The target is feruloyl-CoA synthase from Lentibacter, or possibly one domain of it: MTRNLPDSEDSSPHATALYEAMLGWLTPLAVDLVISGGGRGEIGLMIVPDREVFVQNGMSLDEAGGVMICARALAALRERLTDWNAAERGASCRIGVALFLAEPPQLNEGEVTAKGDLNGRKIMERRADILDALYEGRAGVVRL

The starting design is a 73-residue minibinder: SIEEFIRLILEVLVRKIVSLPEEDRKKGYFAIGQEGRRFIWRNFPRDELQKLFKLFRRVLYEVIDREEEKERQ

The site on the target spans a helix from T16 to W25, the stretch from T27 to D32 and a loop from P105 to L118, along with D50, E52 and R80. The binder faces it with helices 2 and 3. All structures and binding changes here are computed, not measured. Each design makes swaps in the current lead, the best binder so far.

Q: After E22Q+K54T+R57G, how does predicted binding compare with the starting design's?

A: It is far worse. Binder R57 lies against target Y19 and pairs with target E20, and glycine does neither. Binder T54 gains a hydrogen bond to E20, while position 22 still only grazes target A114. Losing the arginine seems the likeliest cause, though the swaps are not separated.

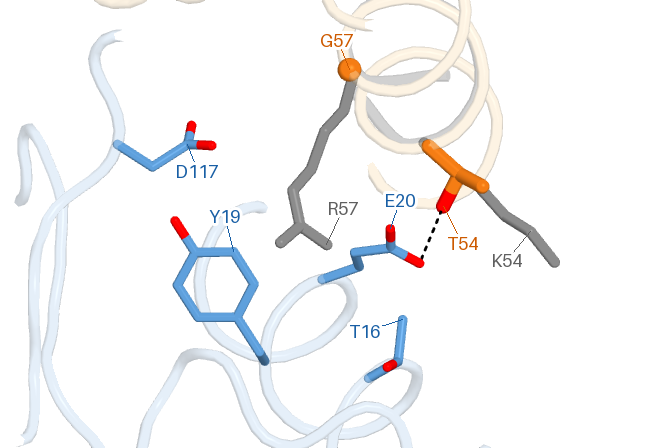
R57G and K54T near target T16, Y19, E20 and D117, with old side chains gray, new ones orange and target residues blue. Only one of the repeated predictions is pictured each time, with dashes for its possible hydrogen bonds; a bond that most other predictions lack is treated as absent in the text.

Q: Is K54L predicted to be favourable or unfavourable for binding?

A: Unfavourable. Lysine and leucine both rest against target E20 from helix 3, but leucine has no positive charge, which probably makes it a poorer neighbour for an acid.

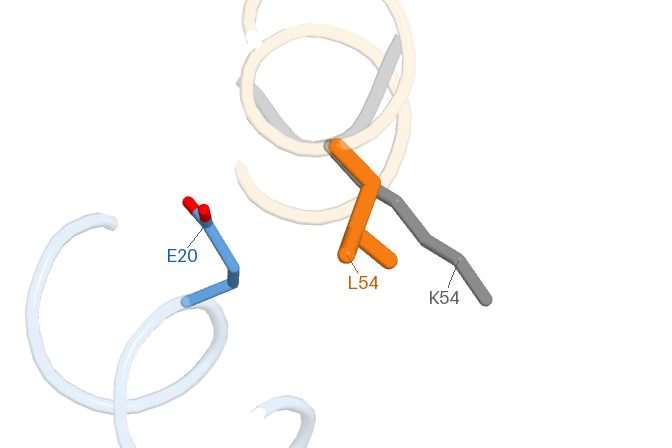
K54L beside target E20.

Q: Is the F30R+R46M+Y61Q design expected to bind less well than the current lead?

A: Yes, far less well. Binder R30 gains a salt bridge to target D32 but leaves target P105. Binder M46 cannot make arginine's hydrogen bonds to the backbone of target W25 and T27, and binder Q61 loses tyrosine's hydrogen bond to target D117. Any of these losses could contribute.

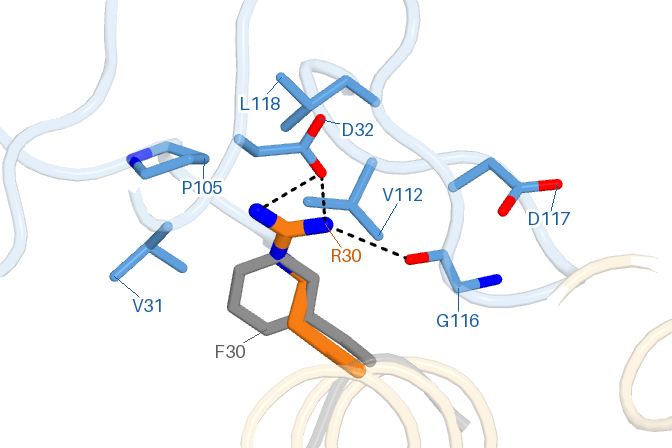
F30R among target D32, P105, V112, G116 and L118.

Q: Does W41P retain, exceed or fall short of the current lead's predicted binding?

A: It falls far short. The tryptophan covers target T27, P28 and V53, and with proline the binder cannot be placed reliably. Proline lacks a backbone NH and may distort helix 2, so the harm need not come from losing the ring.

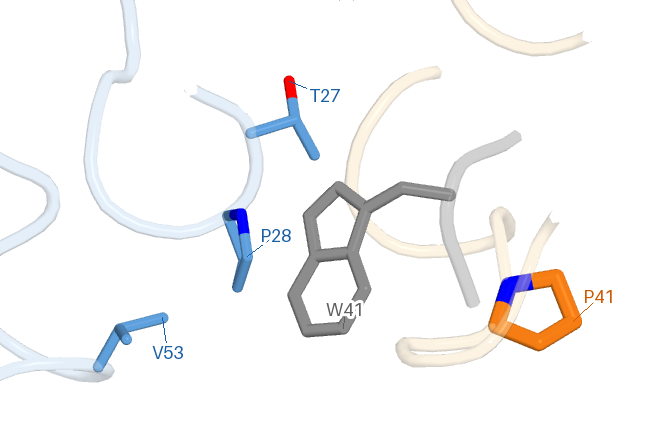
W41P laid onto the earlier pose, near target T27, P28 and V53.

Q: Following R57M, how does modelled binding compare with the current lead's?

A: It is far worse, and the binder's position becomes uncertain. Methionine is long enough that it might still lean on target Y19, but it cannot form arginine's salt bridge with target E20. This suggests that the charge matters here.

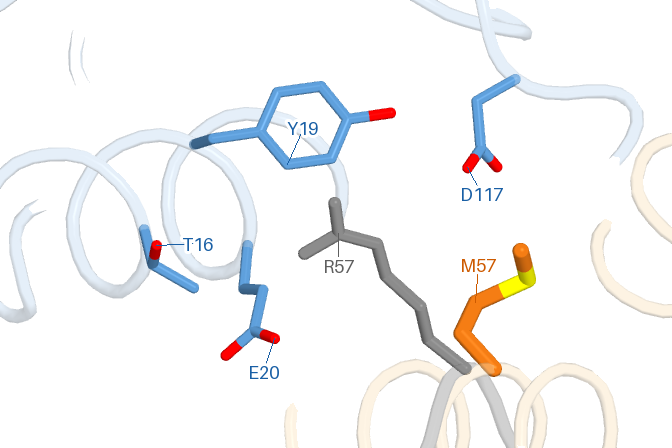
R57M near target T16, Y19, E20 and D117.

Q: Should R37Y help or hurt predicted binding?

A: It hurts greatly, leaving no dependable model of the complex. From helix 2, the arginine touches target L23, hydrogen-bonds to the backbone of target V31 and pairs with target D32. A rigid, neutral ring probably cannot cover those roles.

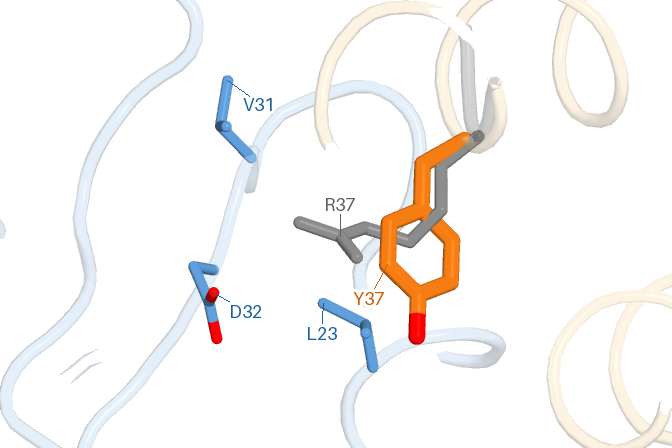
R37Y laid onto the earlier pose, near target L23, V31 and D32.

Q: Does Y29E+F30V+D65L weaken predicted binding?

A: Yes, severely, and where this design would sit is unclear. In the current lead, binder Y29 lies along target K115, binder D65 pairs with that lysine, and binder F30 nestles among target P105, V112 and G116. Removing the rings and the acid together plausibly loosens the hold on this loop.

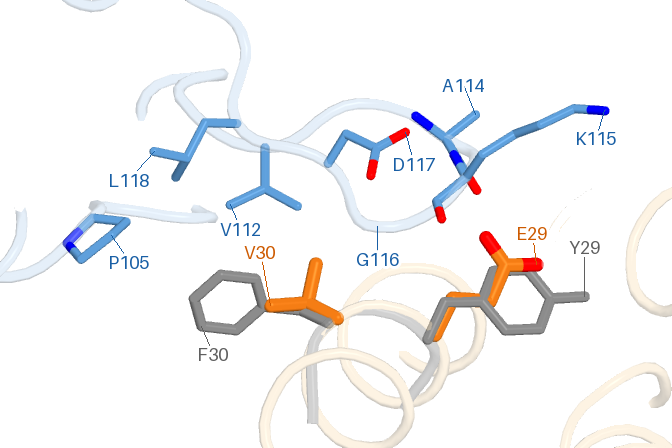
F30V and Y29E laid onto the earlier pose, near target P105, V112, K115 and G116.

Q: Does K26A+R46P+Q50A match, beat or trail the current lead in computed binding?

A: It trails. Binder A26 keeps target A114 but loses T113, and binder A50 only brushes target E20 and A21. Binder P46 gives up the hydrogen bonds to the backbone of target W25 and T27. Contact thins at each swapped position, so none can be singled out.

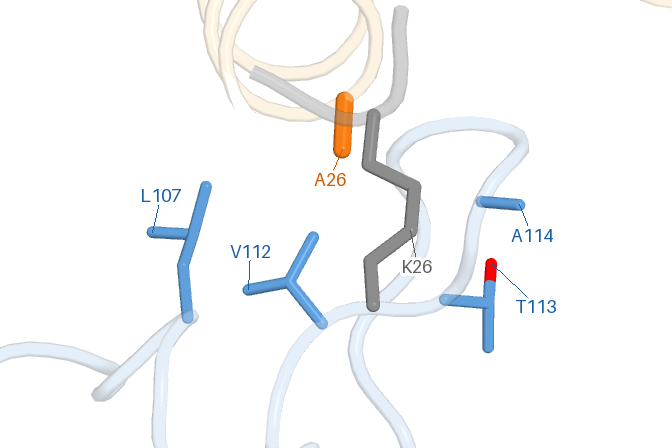
K26A near target L107, V112, T113 and A114.

Q: With K26Q, how is the binder predicted to compare with the current lead?

A: It binds better in the model and becomes the current lead. Glutamine keeps lysine's contact with target T113 and A114 and adds hydrogen bonds to the backbone of target V112 and T113. An amide can both donate and accept, which likely suits this exposed loop edge.

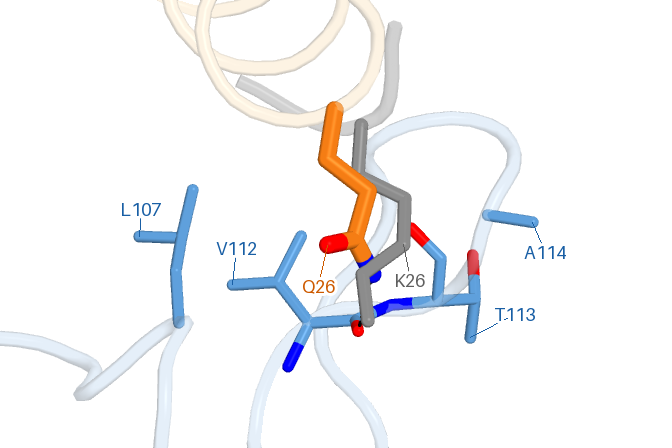
K26Q near target L107, V112, T113 and A114.

Q: Is G33R, added to K26Q, favourable or unfavourable for predicted binding?

A: Favourable, and it is carried forward. Glycine makes no lasting contact from this spot on helix 2. Arginine reaches across to target G116, hydrogen-bonds to the backbone of target K115 and forms a salt bridge with target D117. Filling a gap with a complementary charge is the probable benefit, and replacing glycine may also steady the helix.

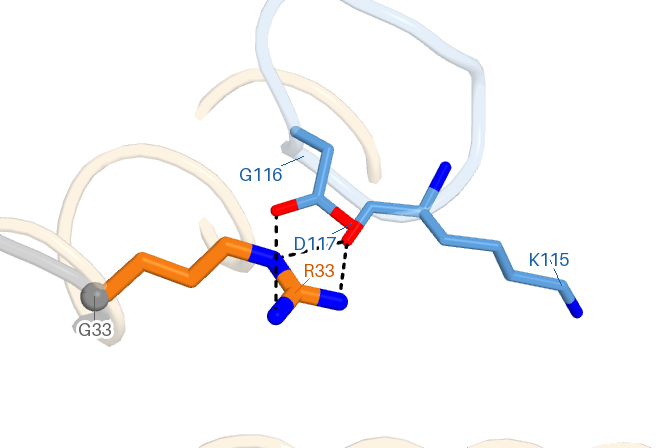
G33R beside target K115, G116 and D117.

Q: Is the K27R design predicted to bind less well than the current lead?

A: No, about as well, so the swap is not kept. Both long, positive side chains lie against target L107, and arginine finds no new partner. Binder F30 loses touch with L107 at no evident cost.

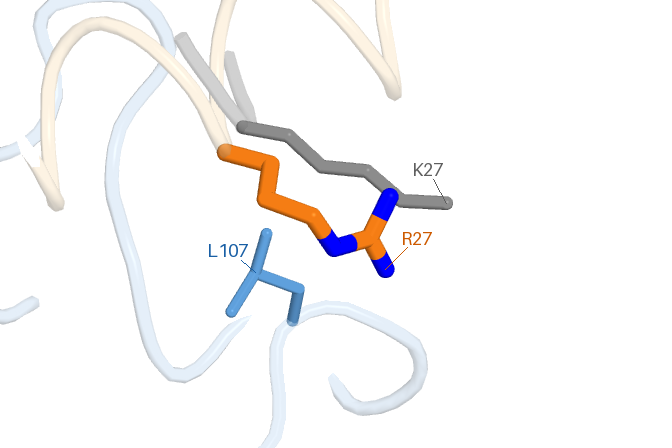
K27R beside target L107.

Q: Does K54L, now alongside K26Q+G33R, retain, exceed or fall short of the current lead's modelled binding?

A: It falls short. Leucine still touches target E20, but binder R57 loses its contact with target Y19 and a salt bridge it makes to target D117 in the current lead. Gains elsewhere, including a hydrogen bond from binder R37 to Y19, apparently do not compensate. Again, the positive charge seems useful.

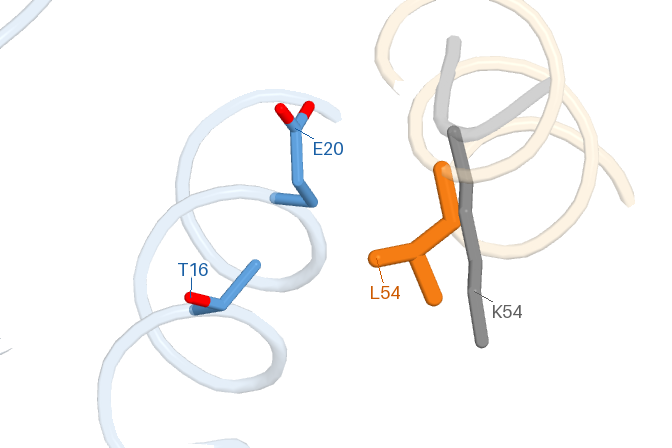
K54L near target T16 and E20.

Q: After Q26A, how does expected binding compare with the current lead's?

A: It is worse. Alanine touches target A114 but gives up target L107 and the hydrogen bonds to the backbone of target V112 and T113. This supports the idea that glutamine helps through its amide.

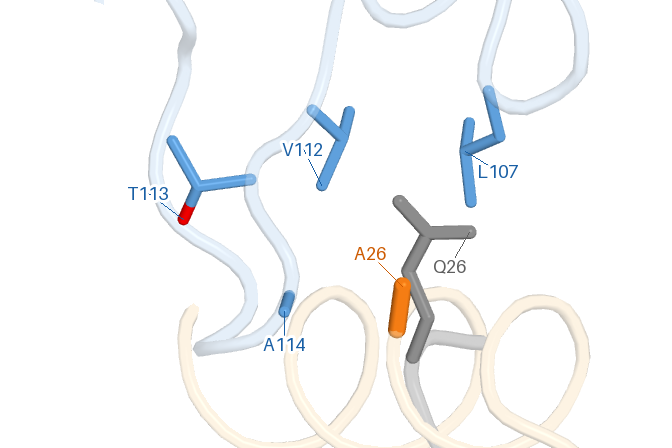
Q26A near target L107, V112, T113 and A114.

Q: Is L49Q favourable or unfavourable for computed binding?

A: Strongly unfavourable. The leucine on helix 3 sits against target T27, whereas glutamine makes no stable contact. Farther away, binder F30 slips off target L107, V112 and G116. The nonpolar leucine may therefore help seat the whole binder.

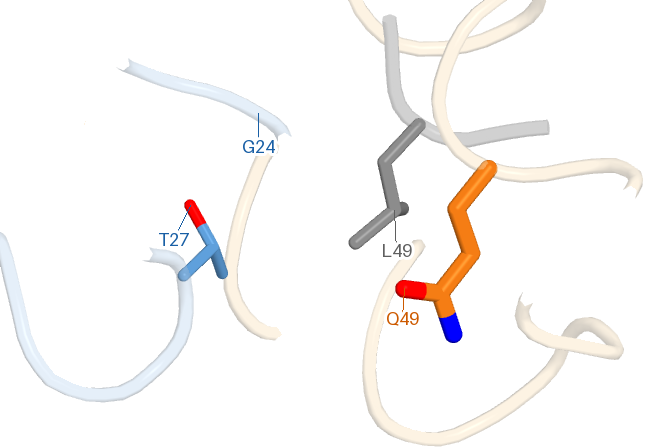
L49Q near target G24 and T27.

Q: Is Y29F expected to bind less well than the current lead?

A: Yes, far less well. The swap removes only a hydroxyl, and the ring still lies on target K115. Binder R57 loses its salt bridge to target D117, but that also happens in designs with milder setbacks. The contacts do not explain so large a drop.

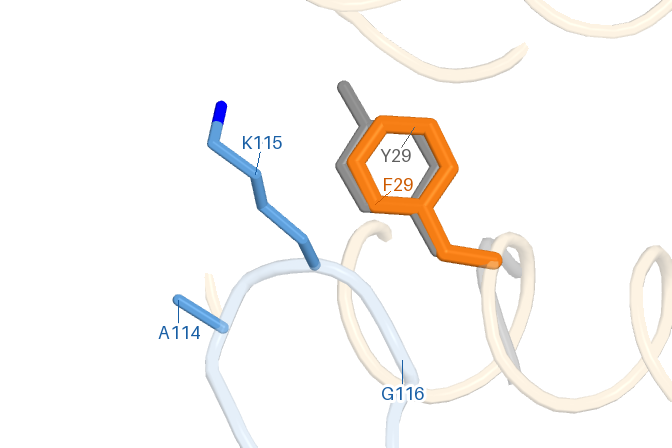
Y29F beside target A114, K115 and G116.

Q: Does I64W match, beat or trail the current lead in predicted binding?

A: It trails by a wide margin. Either side chain touches target K115 from helix 3, but with tryptophan, binder F30, F53 and R57 lose contact with target G116, T27 and Y19, respectively. The bulky ring may nudge the binder out of alignment.

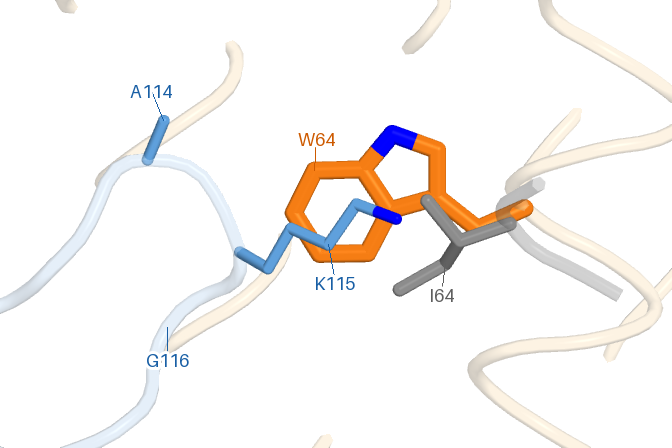
I64W beside target A114, K115 and G116.

Q: Following Q34R+R38K+W41A, how does predicted binding compare with the current lead's?

A: It is better, and all three swaps are kept. Binder R34 stays against target V31, position 38 moves its salt bridge from target D50 to E52, and binder A41 only skims target T27. Extra positive charge may suit this acidic region, but no swap can be credited alone. The tryptophan is dispensable in this combination, which hints that proline itself is the trouble in W41P.

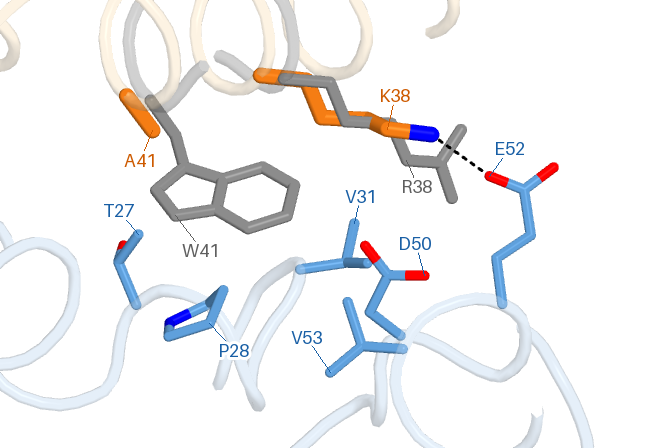
R38K and W41A near target T27, P28, D50 and E52.

The best design overall carries K26Q+G33R+Q34R+R38K+W41A. It is predicted to bind far better than the start, with a confidently modelled interface.

Its sequence is: SIEEFIRLILEVLVRKIVSLPEEDRQKGYFAIRREGRKFIARNFPRDELQKLFKLFRRVLYEVIDREEEKERQ

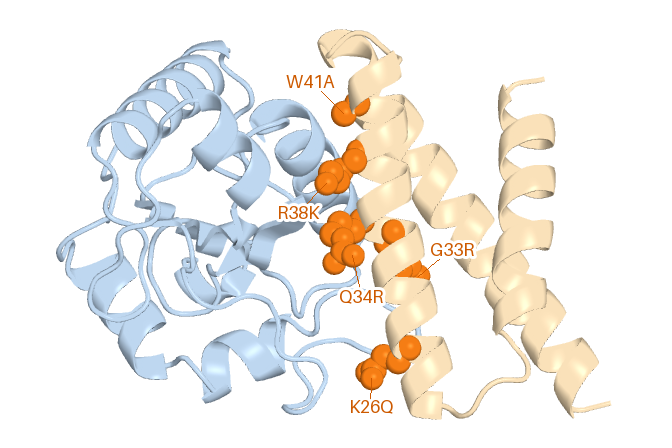
The final complex, with the target pale blue, the binder pale orange and side chains that differ from the start as orange spheres.

Q: What does this target want from a binder?

A: The predictions favour positive side chains facing the target's acids: binder R33 at D117, R37 at D32, K54 at E20, and R57 between E20 and D117. Binder K38 at target E52 fits the pattern but is tested only in combination. They also favour hydrogen bonds to exposed target backbone, from binder Q26 to V112 and T113 and, less certainly, from binder R46 to W25 and T27.

Nonpolar contact comes from binder F30 in the target loop and binder L49 on target T27. Target K115 is surrounded by binder Y29, Y61 and I64, with binder D65 and E68 supplying opposite charge.

The predictions argue against the neutral replacements tried at binder positions 37, 54 and 57, alanine at 26, proline within helix 2, a polar side chain at 49 and a bulky ring at 64. Even phenylalanine for tyrosine at 29 is strongly disfavoured, so a conservative swap is not always a safe one.